Client: My target is a bacterial ABM domain-containing protein: MILELARIDIKESTNAEFEAALEKAKGVISQAKGFQKISVKKCIEQANRYILLIEWDTLEDHTIGFRESELFKEWRALIGPFFLEPPLVQHYI

My starting antibody Fv, numbered sequentially along each chain, is: VH: QVQLVQSGAEVKKPGASVKVSCKASGYTGTYIFFHWVRQAPGQGLEWMGETGTKSDVTTYNEKFKGKATMTRDTSTSTAYMELSSLRSEDTAVYYCTILKRGILPGGYWGQGTLVTVSS VL: DIVMTQTPLSLSVTPGQPASISCRSSQSLVSSDGYTFLEWYLQKPGQSPKLLIYKVSNRYSGVPDRFSGSGSGTGFTLKISRVEAEDVGVYYCFQDYFYPDTFGGGTKLEIK

Predicted complex (target, then binder):
Amino acid sequence: MILELARIDIKESTNAEFEAALEKAKGVISQAKGFQKISVKKCIEQANRYILLIEWDTLEDHTIGFRESELFKEWRALIGPFFLEPPLVQHYI
Amino acid sequence: QVQLVQSGAEVKKPGASVKVSCKASGYTGTYIFFHWVRQAPGQGLEWMGETGTKSDVTTYNEKFKGKATMTRDTSTSTAYMELSSLRSEDTAVYYCTILKRGILPGGYWGQGTLVTVSS
Amino acid sequence: DIVMTQTPLSLSVTPGQPASISCRSSQSLVSSDGYTFLEWYLQKPGQSPKLLIYKVSNRYSGVPDRFSGSGSGTGFTLKISRVEAEDVGVYYCFQDYFYPDTFGGGTKLEIK
């Protein structure tokens, strides 16, 4: 099991739209090979900051399998327009 | 073999609209994301936006919001782009494409559709 | 927007000689997990653009091995080891890392 942590900062005043888009995006990523679980946390101190905690069977299931899939294209299209900057993504064992 | 076939050239007057179609055949991917790219005469390529045929997602380059409306018909694997309130500077070749990512099928381009706006 | 700057704007090459085209992005095209979102296209005269290279260095199907791509971060290079007459056209780099997707301004290759 590999834990992905993704820190996402979104454009101001787009929280409701982003959260709705993210609910659809959860349905997309849950179809990915090796996906186990996703949790979303909103930062208390910064209203535009979210952390995604995503569990994968293997690192390569995320960094190659998902990243190079059509599911990733849909994921990016759903939530990518909200990003203020590229997400910070790190993996933990 | 994947082919993207676009509708034919159009000549329009200022203030009119035009709808360009792009039909994919032979594509085996689960989702099709059509991208639209503009090329004004003698100029470079400019990404306009993308739309999926199985998802309800369309993403526009902000420069073209309000000018372009991108839609699709999943049952026919066809994408459409409508340009409204045409002006002479909208004269360009408009391409549809399925872009490449990793090992997925992609890198396919339509033949382009020339839209000429003249009085 | 990520600005993609190509140099040179044009070049004339004697057939059989090498060519090198540079592309610089205004910010890194590498995700924090190491994926790089950089492609190269060729538009031959009167034709649609054609994919040459994806993911920095992977040649698309049917692309001759005289074409190679390299680079990382913000700097990328397309090389043609021996230019042929059929290589004439405009070369574009492209990124789809951060919306909006953007092309470089293009580099015109001519035969001297």

Consultant: Every structure and change in binding discussed here is computed, not measured.

Client: Can VL Y99R be regarded as beneficial for engaging the target?

Consultant: No, it is predicted to be highly detrimental. Y99, in CDR-L3, rests against target R76, G80 and P81, whereas the mutant has no reliable bound arrangement. Arginine probably suffers from losing the ring and bringing positive charge beside R76.

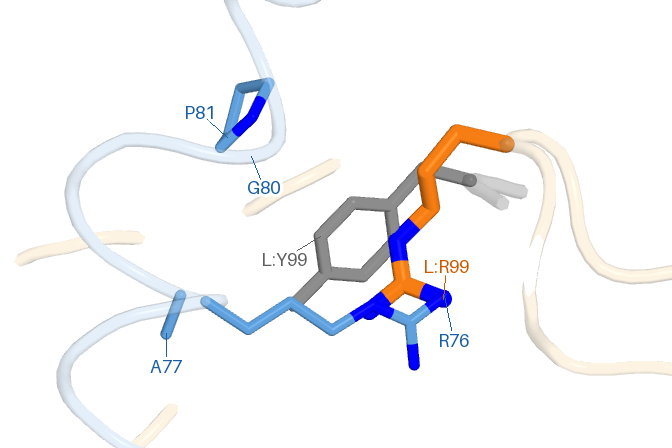
VL Y99R near target R76, G80 and P81, with the old side chain gray, the new one orange and target residues blue. Dashes in these pictures mark polar contacts in a single prediction; only those that persist from model to model count as bonds in the text.

Client: Is binding enhanced by VL F98Y?

Consultant: No, predicted binding is diminished. F98, in CDR-L3, lies along the target loop from F83 to P86. Tyrosine keeps that packing and adds hydrogen bonds to the backbone of F83 and L84, while VL Y99 gains one to target R76. These contacts don't explain the decline, though burying a hydroxyl can cost more than its bonds repay.

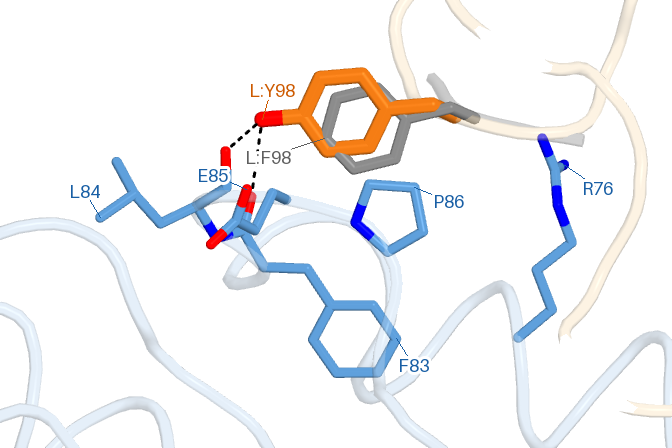
VL F98Y beside target F83, L84, E85 and P86.

Client: So if I introduce VH T30G and Y31L, does binding go down?

Consultant: Yes, it drops sharply in the prediction. Both original CDR-H1 residues make backbone hydrogen bonds with target E70, and Y31 also packs against E70 and E74, hydrogen-bonding to the latter. The mutant's placement is uncertain. Glycine may loosen the loop, and leucine offers those acids no polar group, but I can't separate the effects.

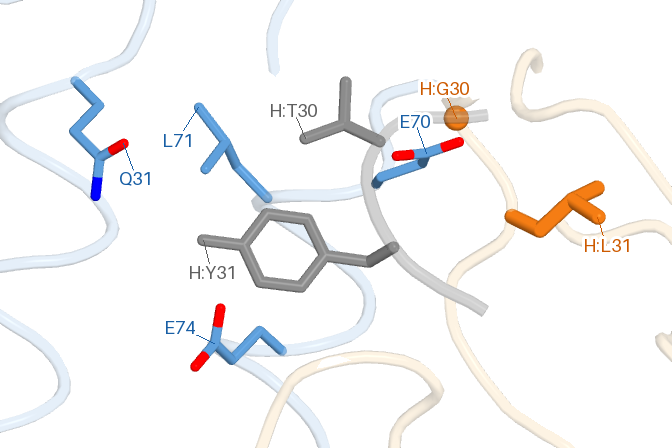
VH T30G and Y31L, laid onto the baseline pose, near target E70 and E74.

Client: If VL Y99H were made, would you expect a stronger or weaker binder?

Consultant: Much weaker, by prediction, with no dependable pose. Histidine is aromatic, but smaller and more polar than tyrosine. Together with the arginine result, this suggests that target R76, G80 and P81 need a broad, uncharged ring against them.

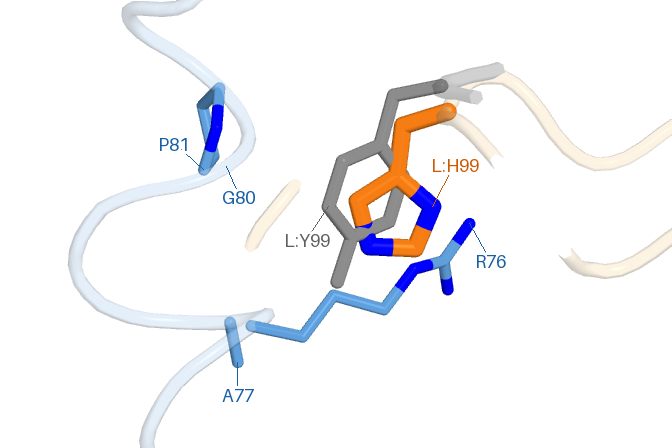
VL Y99H, laid onto the baseline pose, near target R76, G80 and P81.

Client: Would VL F37Y with VL Y97L be beneficial?

Consultant: No, the pair is computed to be very detrimental. F37, in CDR-L1, only grazes target R67 and F72, while Y97, in CDR-L3, packs against target P86. The mutant can't be placed with confidence. Aromatic rings stack well on proline, so leucine may give up something useful, though the hydroxyl at 37 could also be responsible.

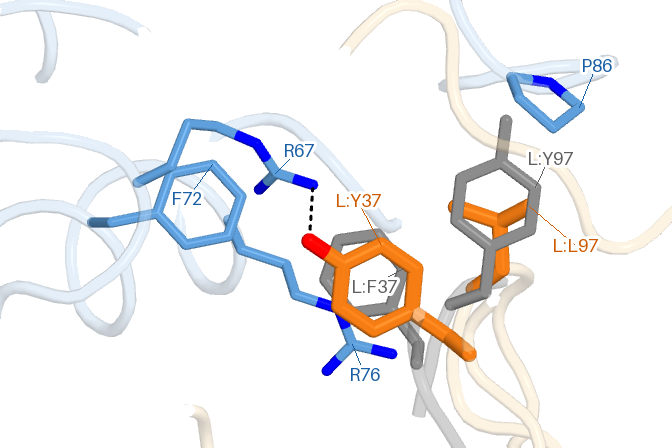
VL F37Y and Y97L with target R67, F72 and P86.

Client: Does VH Y27S with VL Y97L enhance binding?

Consultant: No, predicted binding is greatly diminished, again without a trustworthy pose. VH Y27, in CDR-H1, makes only glancing contact with target E70, though it may support its own loop. Sharing Y97L with the previous design casts suspicion on losing the ring at target P86, but neither design isolates it.

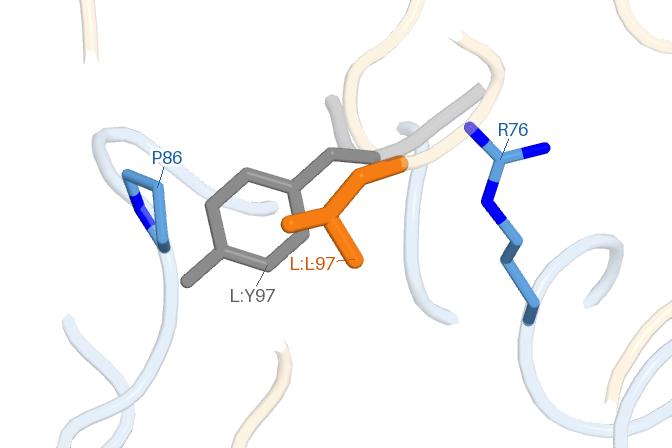
VL Y97L, laid onto the baseline pose, near target R76 and P86.

Client: If I introduce VH Y31S alone, does binding go down?

Consultant: No, it is predicted to go up, and this becomes the baseline. Serine gives up tyrosine's packing on target E70 and E74, but still hydrogen-bonds to E74 and makes a backbone hydrogen bond with target K73. VH K54 also settles against E74. I infer that a small polar residue suits this charged helix better than a bulky ring.

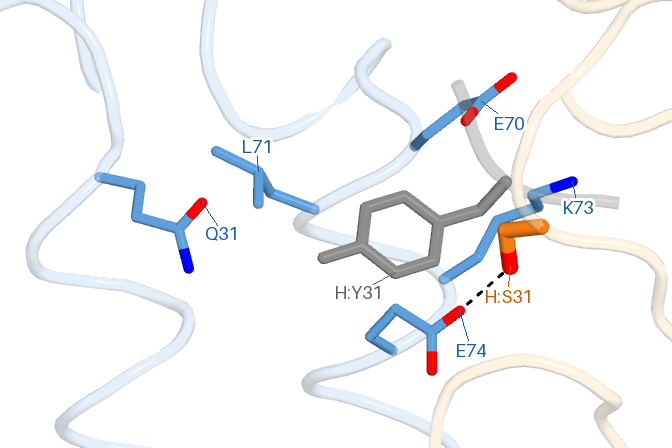
VH Y31S beside target E70, K73 and E74.

Client: With VL F98L added, is it a stronger or weaker binder?

Consultant: Stronger in the prediction, so the baseline now carries VH Y31S and VL F98L. Leucine keeps the packing on target F83, E85 and P86 and loses L84. Since the larger tyrosine fares worse than phenylalanine, a compact nonpolar side chain may fit this loop more comfortably.

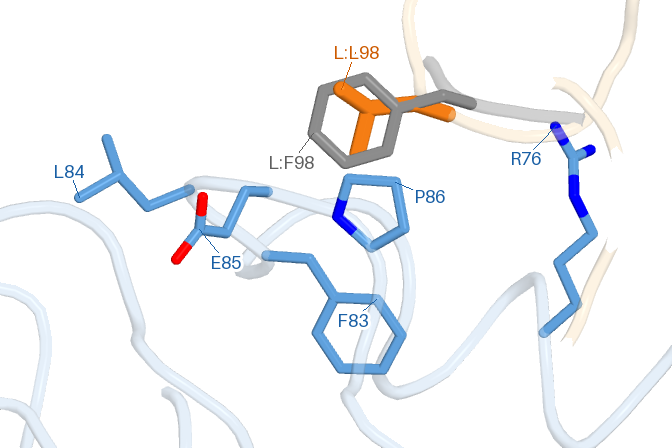
VL F98L beside target F83, L84, E85 and P86.

Client: Can VH F33Y plus VH I103Y be regarded as beneficial?

Consultant: No, they are predicted to be severely detrimental. F33, in CDR-H1, packs against target K73, E74 and A77; tyrosine loses A77 and hydrogen-bonds to the E74 backbone. In CDR-H3, I103 just brushes target E68, where tyrosine gains packing and a backbone hydrogen bond. However, VH S31 loses its bonds to K73 and E74, and VH S55 its backbone bond to E74, so the new contacts may displace better ones.

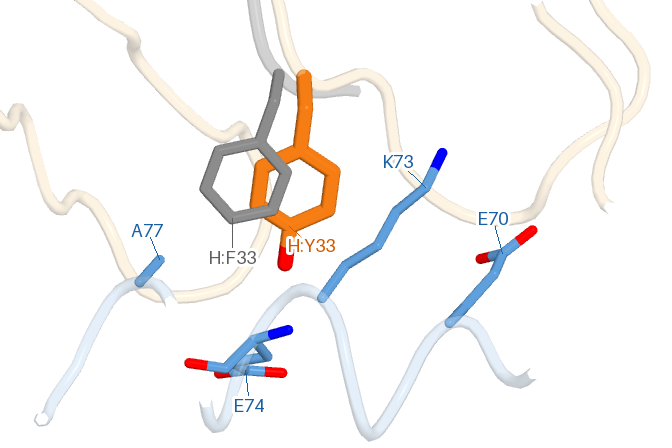
VH F33Y near target K73, E74 and A77.

Client: Is binding enhanced by VH F33Y on its own?

Consultant: No, modelled binding is diminished, though less than with the pair. Tyrosine hydrogen-bonds to target E74 but keeps its packing only on K73, and VH T30 and S31 lose their hydrogen bonds to target E70. The hydroxyl seems to shift CDR-H1 along the helix.

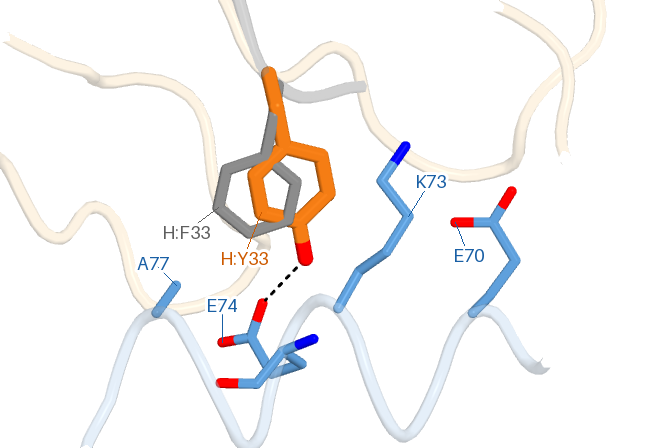
VH F33Y with target E70, K73, E74 and A77.

Client: So if I introduce VH Y27F and T30S, does binding go down?

Consultant: No, it is predicted to hold about steady, and the baseline stays. Position 27 loses only a faint contact with target K73. Serine at 30 retains the side-chain hydrogen bond to target E70, though not the backbone one. Keeping a ring at 27 and a hydroxyl at 30 appears sufficient.

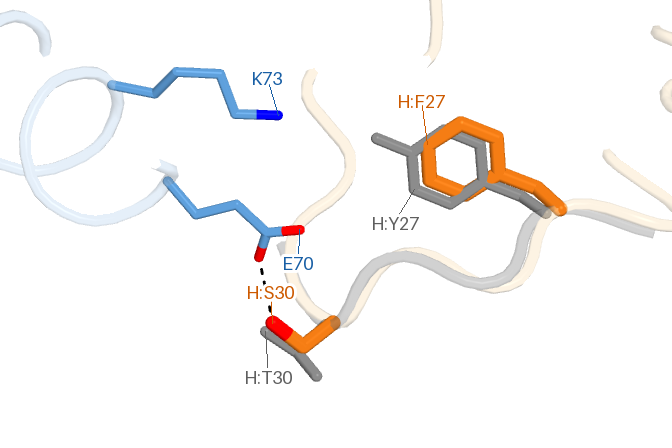
VH Y27F and T30S near target E70 and K73.

Client: Would VH T59M with VL S31G make a stronger or weaker binder?

Consultant: A far weaker one, computationally. Methionine at 59, in CDR-H2, packs on target P81 as threonine does. Glycine in CDR-L1 loses serine's slight contact with target R67, and VL L98 comes away from target F83. Those modest changes don't explain so large a fall; crowding or a floppier loop might contribute.

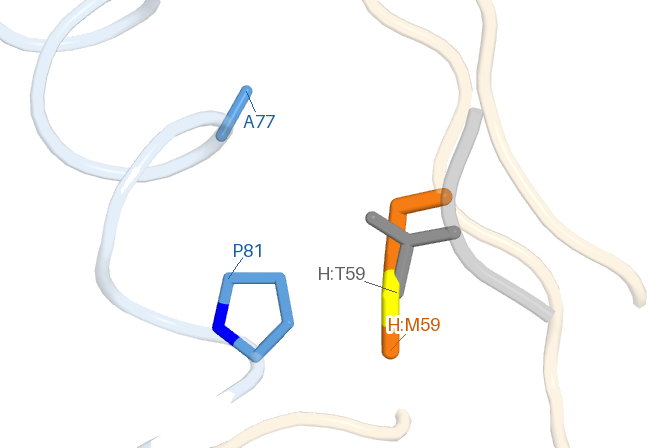
VH T59M beside target A77 and P81.

Client: Is VH L104I beneficial for engaging the target?

Consultant: No, it is predicted to be inconsequential, so leucine stays. L104, in CDR-H3, lies against target E68, S69, E70 and K73, and isoleucine keeps all but K73. The site seems to tolerate either branching pattern at this size.

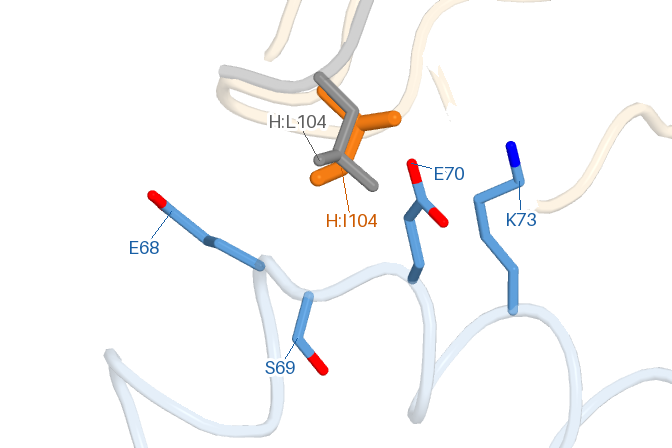
VH L104I against target E68, S69, E70 and K73.

Client: Is binding enhanced by VH R101L with VL S31A?

Consultant: Yes, predicted binding is enhanced, and both join the baseline. R101, in CDR-H3, packs on target F72 and K73 but holds a positive charge near target R76. Leucine keeps the packing, adds target E68 and removes that repulsion. VL A31, like serine, hardly reaches target R67. VH K54 trades packing for a salt bridge with target E74, and VH I103 gains a backbone hydrogen bond to E68, while VH S31 and S55 lose theirs to K73 and E74, respectively. Charge relief is a plausible cause, but neither mutation is tested alone.

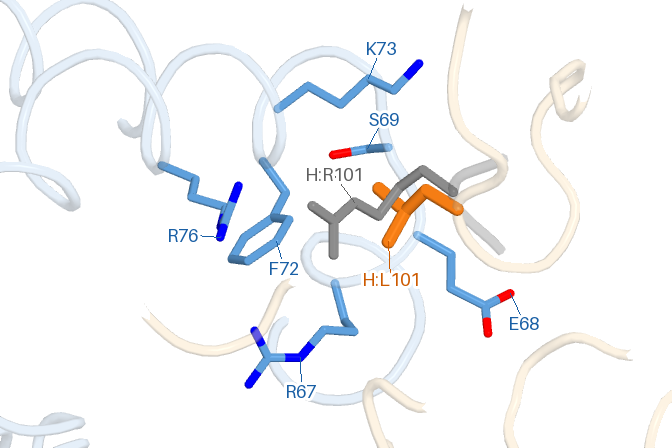
VH R101L among target E68, F72, K73 and R76.

Client: If I introduce VH I98R, does binding go down?

Consultant: Yes, it is predicted to drop steeply. I98, at the base of CDR-H3, skims target K73; arginine skims target E70 instead, forming no salt bridge. VH E50 loses its salt bridge to target R76, and VH V57 and L101 lose packing on target A77 and E68, respectively. A long charged side chain here probably disturbs the surrounding loops.

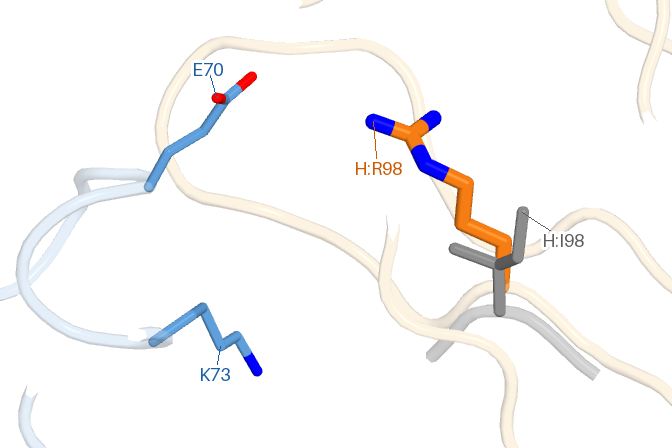
VH I98R near target E70 and K73.

Client: Would you call VH G102A with VL Q27R stronger or weaker?

Consultant: Weaker, as modelled. Both original residues are marginal contacts. Alanine in CDR-H3 now packs on target E68, and arginine in CDR-L1 forms a salt bridge with target E85 and packs on P86. But VH E50 and K54 lose their salt bridges to target R76 and E74, and VH V57 leaves target A77. These losses apparently outweigh the gains, whichever mutation causes them.

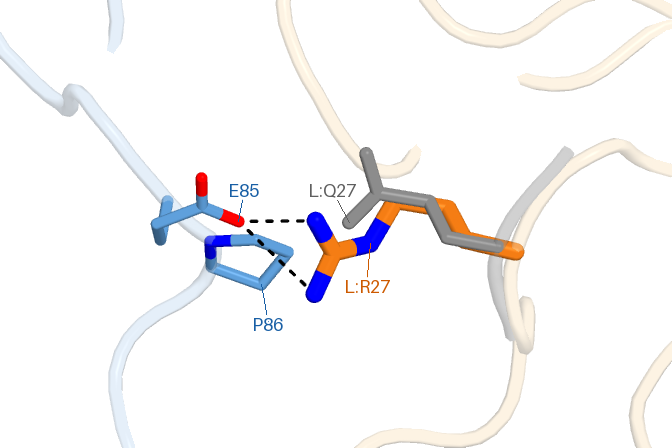
VL Q27R beside target E85 and P86.

Client: Can VH F33L with VH G102D be regarded as beneficial?

Consultant: No, the prediction is that they are detrimental. Leucine keeps target A77 but loses phenylalanine's packing on K73 and E74, while aspartate puts negative charge beside target E68. VH Y27 and S31 gain hydrogen bonds to K73, yet the salt bridge from VH E50 to target R76 disappears, along with some packing by VH V57 and L101. Lost coverage and repulsion could each contribute.

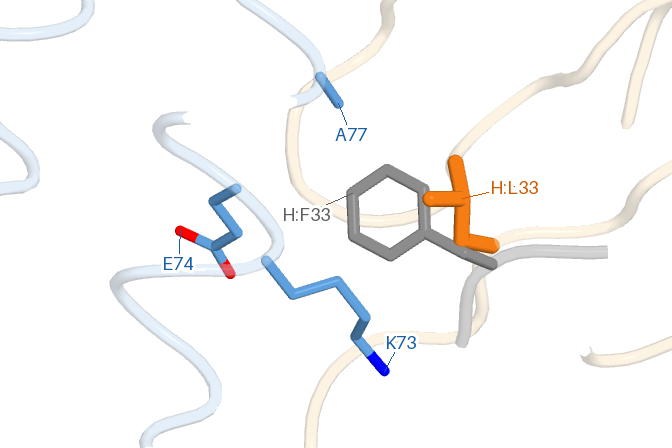
VH F33L near target K73, E74 and A77.

Client: Which design is best overall?

Consultant: The baseline with VH Y31S, VH R101L, VL S31A and VL F98L, which has a confidently modelled interface and is predicted to bind far better than the start: VH: QVQLVQSGAEVKKPGASVKVSCKASGYTGTSIFFHWVRQAPGQGLEWMGETGTKSDVTTYNEKFKGKATMTRDTSTSTAYMELSSLRSEDTAVYYCTILKLGILPGGYWGQGTLVTVSS VL: DIVMTQTPLSLSVTPGQPASISCRSSQSLVASDGYTFLEWYLQKPGQSPKLLIYKVSNRYSGVPDRFSGSGSGTGFTLKISRVEAEDVGVYYCFQDYLYPDTFGGGTKLEIK

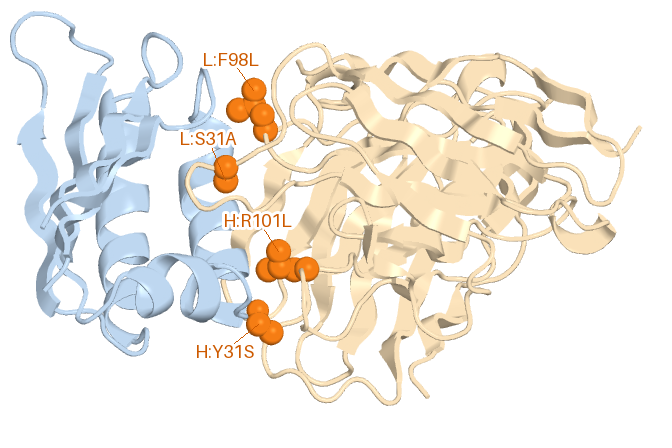
The final complex, with the target pale blue, the binder pale orange and side chains that differ from the start as orange spheres.

Client: What does this target want from a binder?

Consultant: The predictions favor rings at VL Y99, against target R76, G80 and P81, and at VH F33, against target K73, E74 and A77, and probably at VL Y97, against target P86. They favor compact nonpolar side chains at VL 98, VH 104 and, with less direct evidence, VH 101, plus small hydroxyl-bearing residues at VH 30 and 31 near the target's acidic E70 and E74.

Complementary charges complete the modelled interface: VH E50 and VL D101 meet target R76, VL D33 meets target R67, VL K55 meets target E68, and VH K54 meets target E74.

The predictions argue against positive charge near target R76, arginine at VH 98, tyrosine at VH 33 or VL 98, and possibly negative charge beside target E68. Above all, they disfavor gaining a hydrogen bond or salt bridge at the expense of the contacts around it.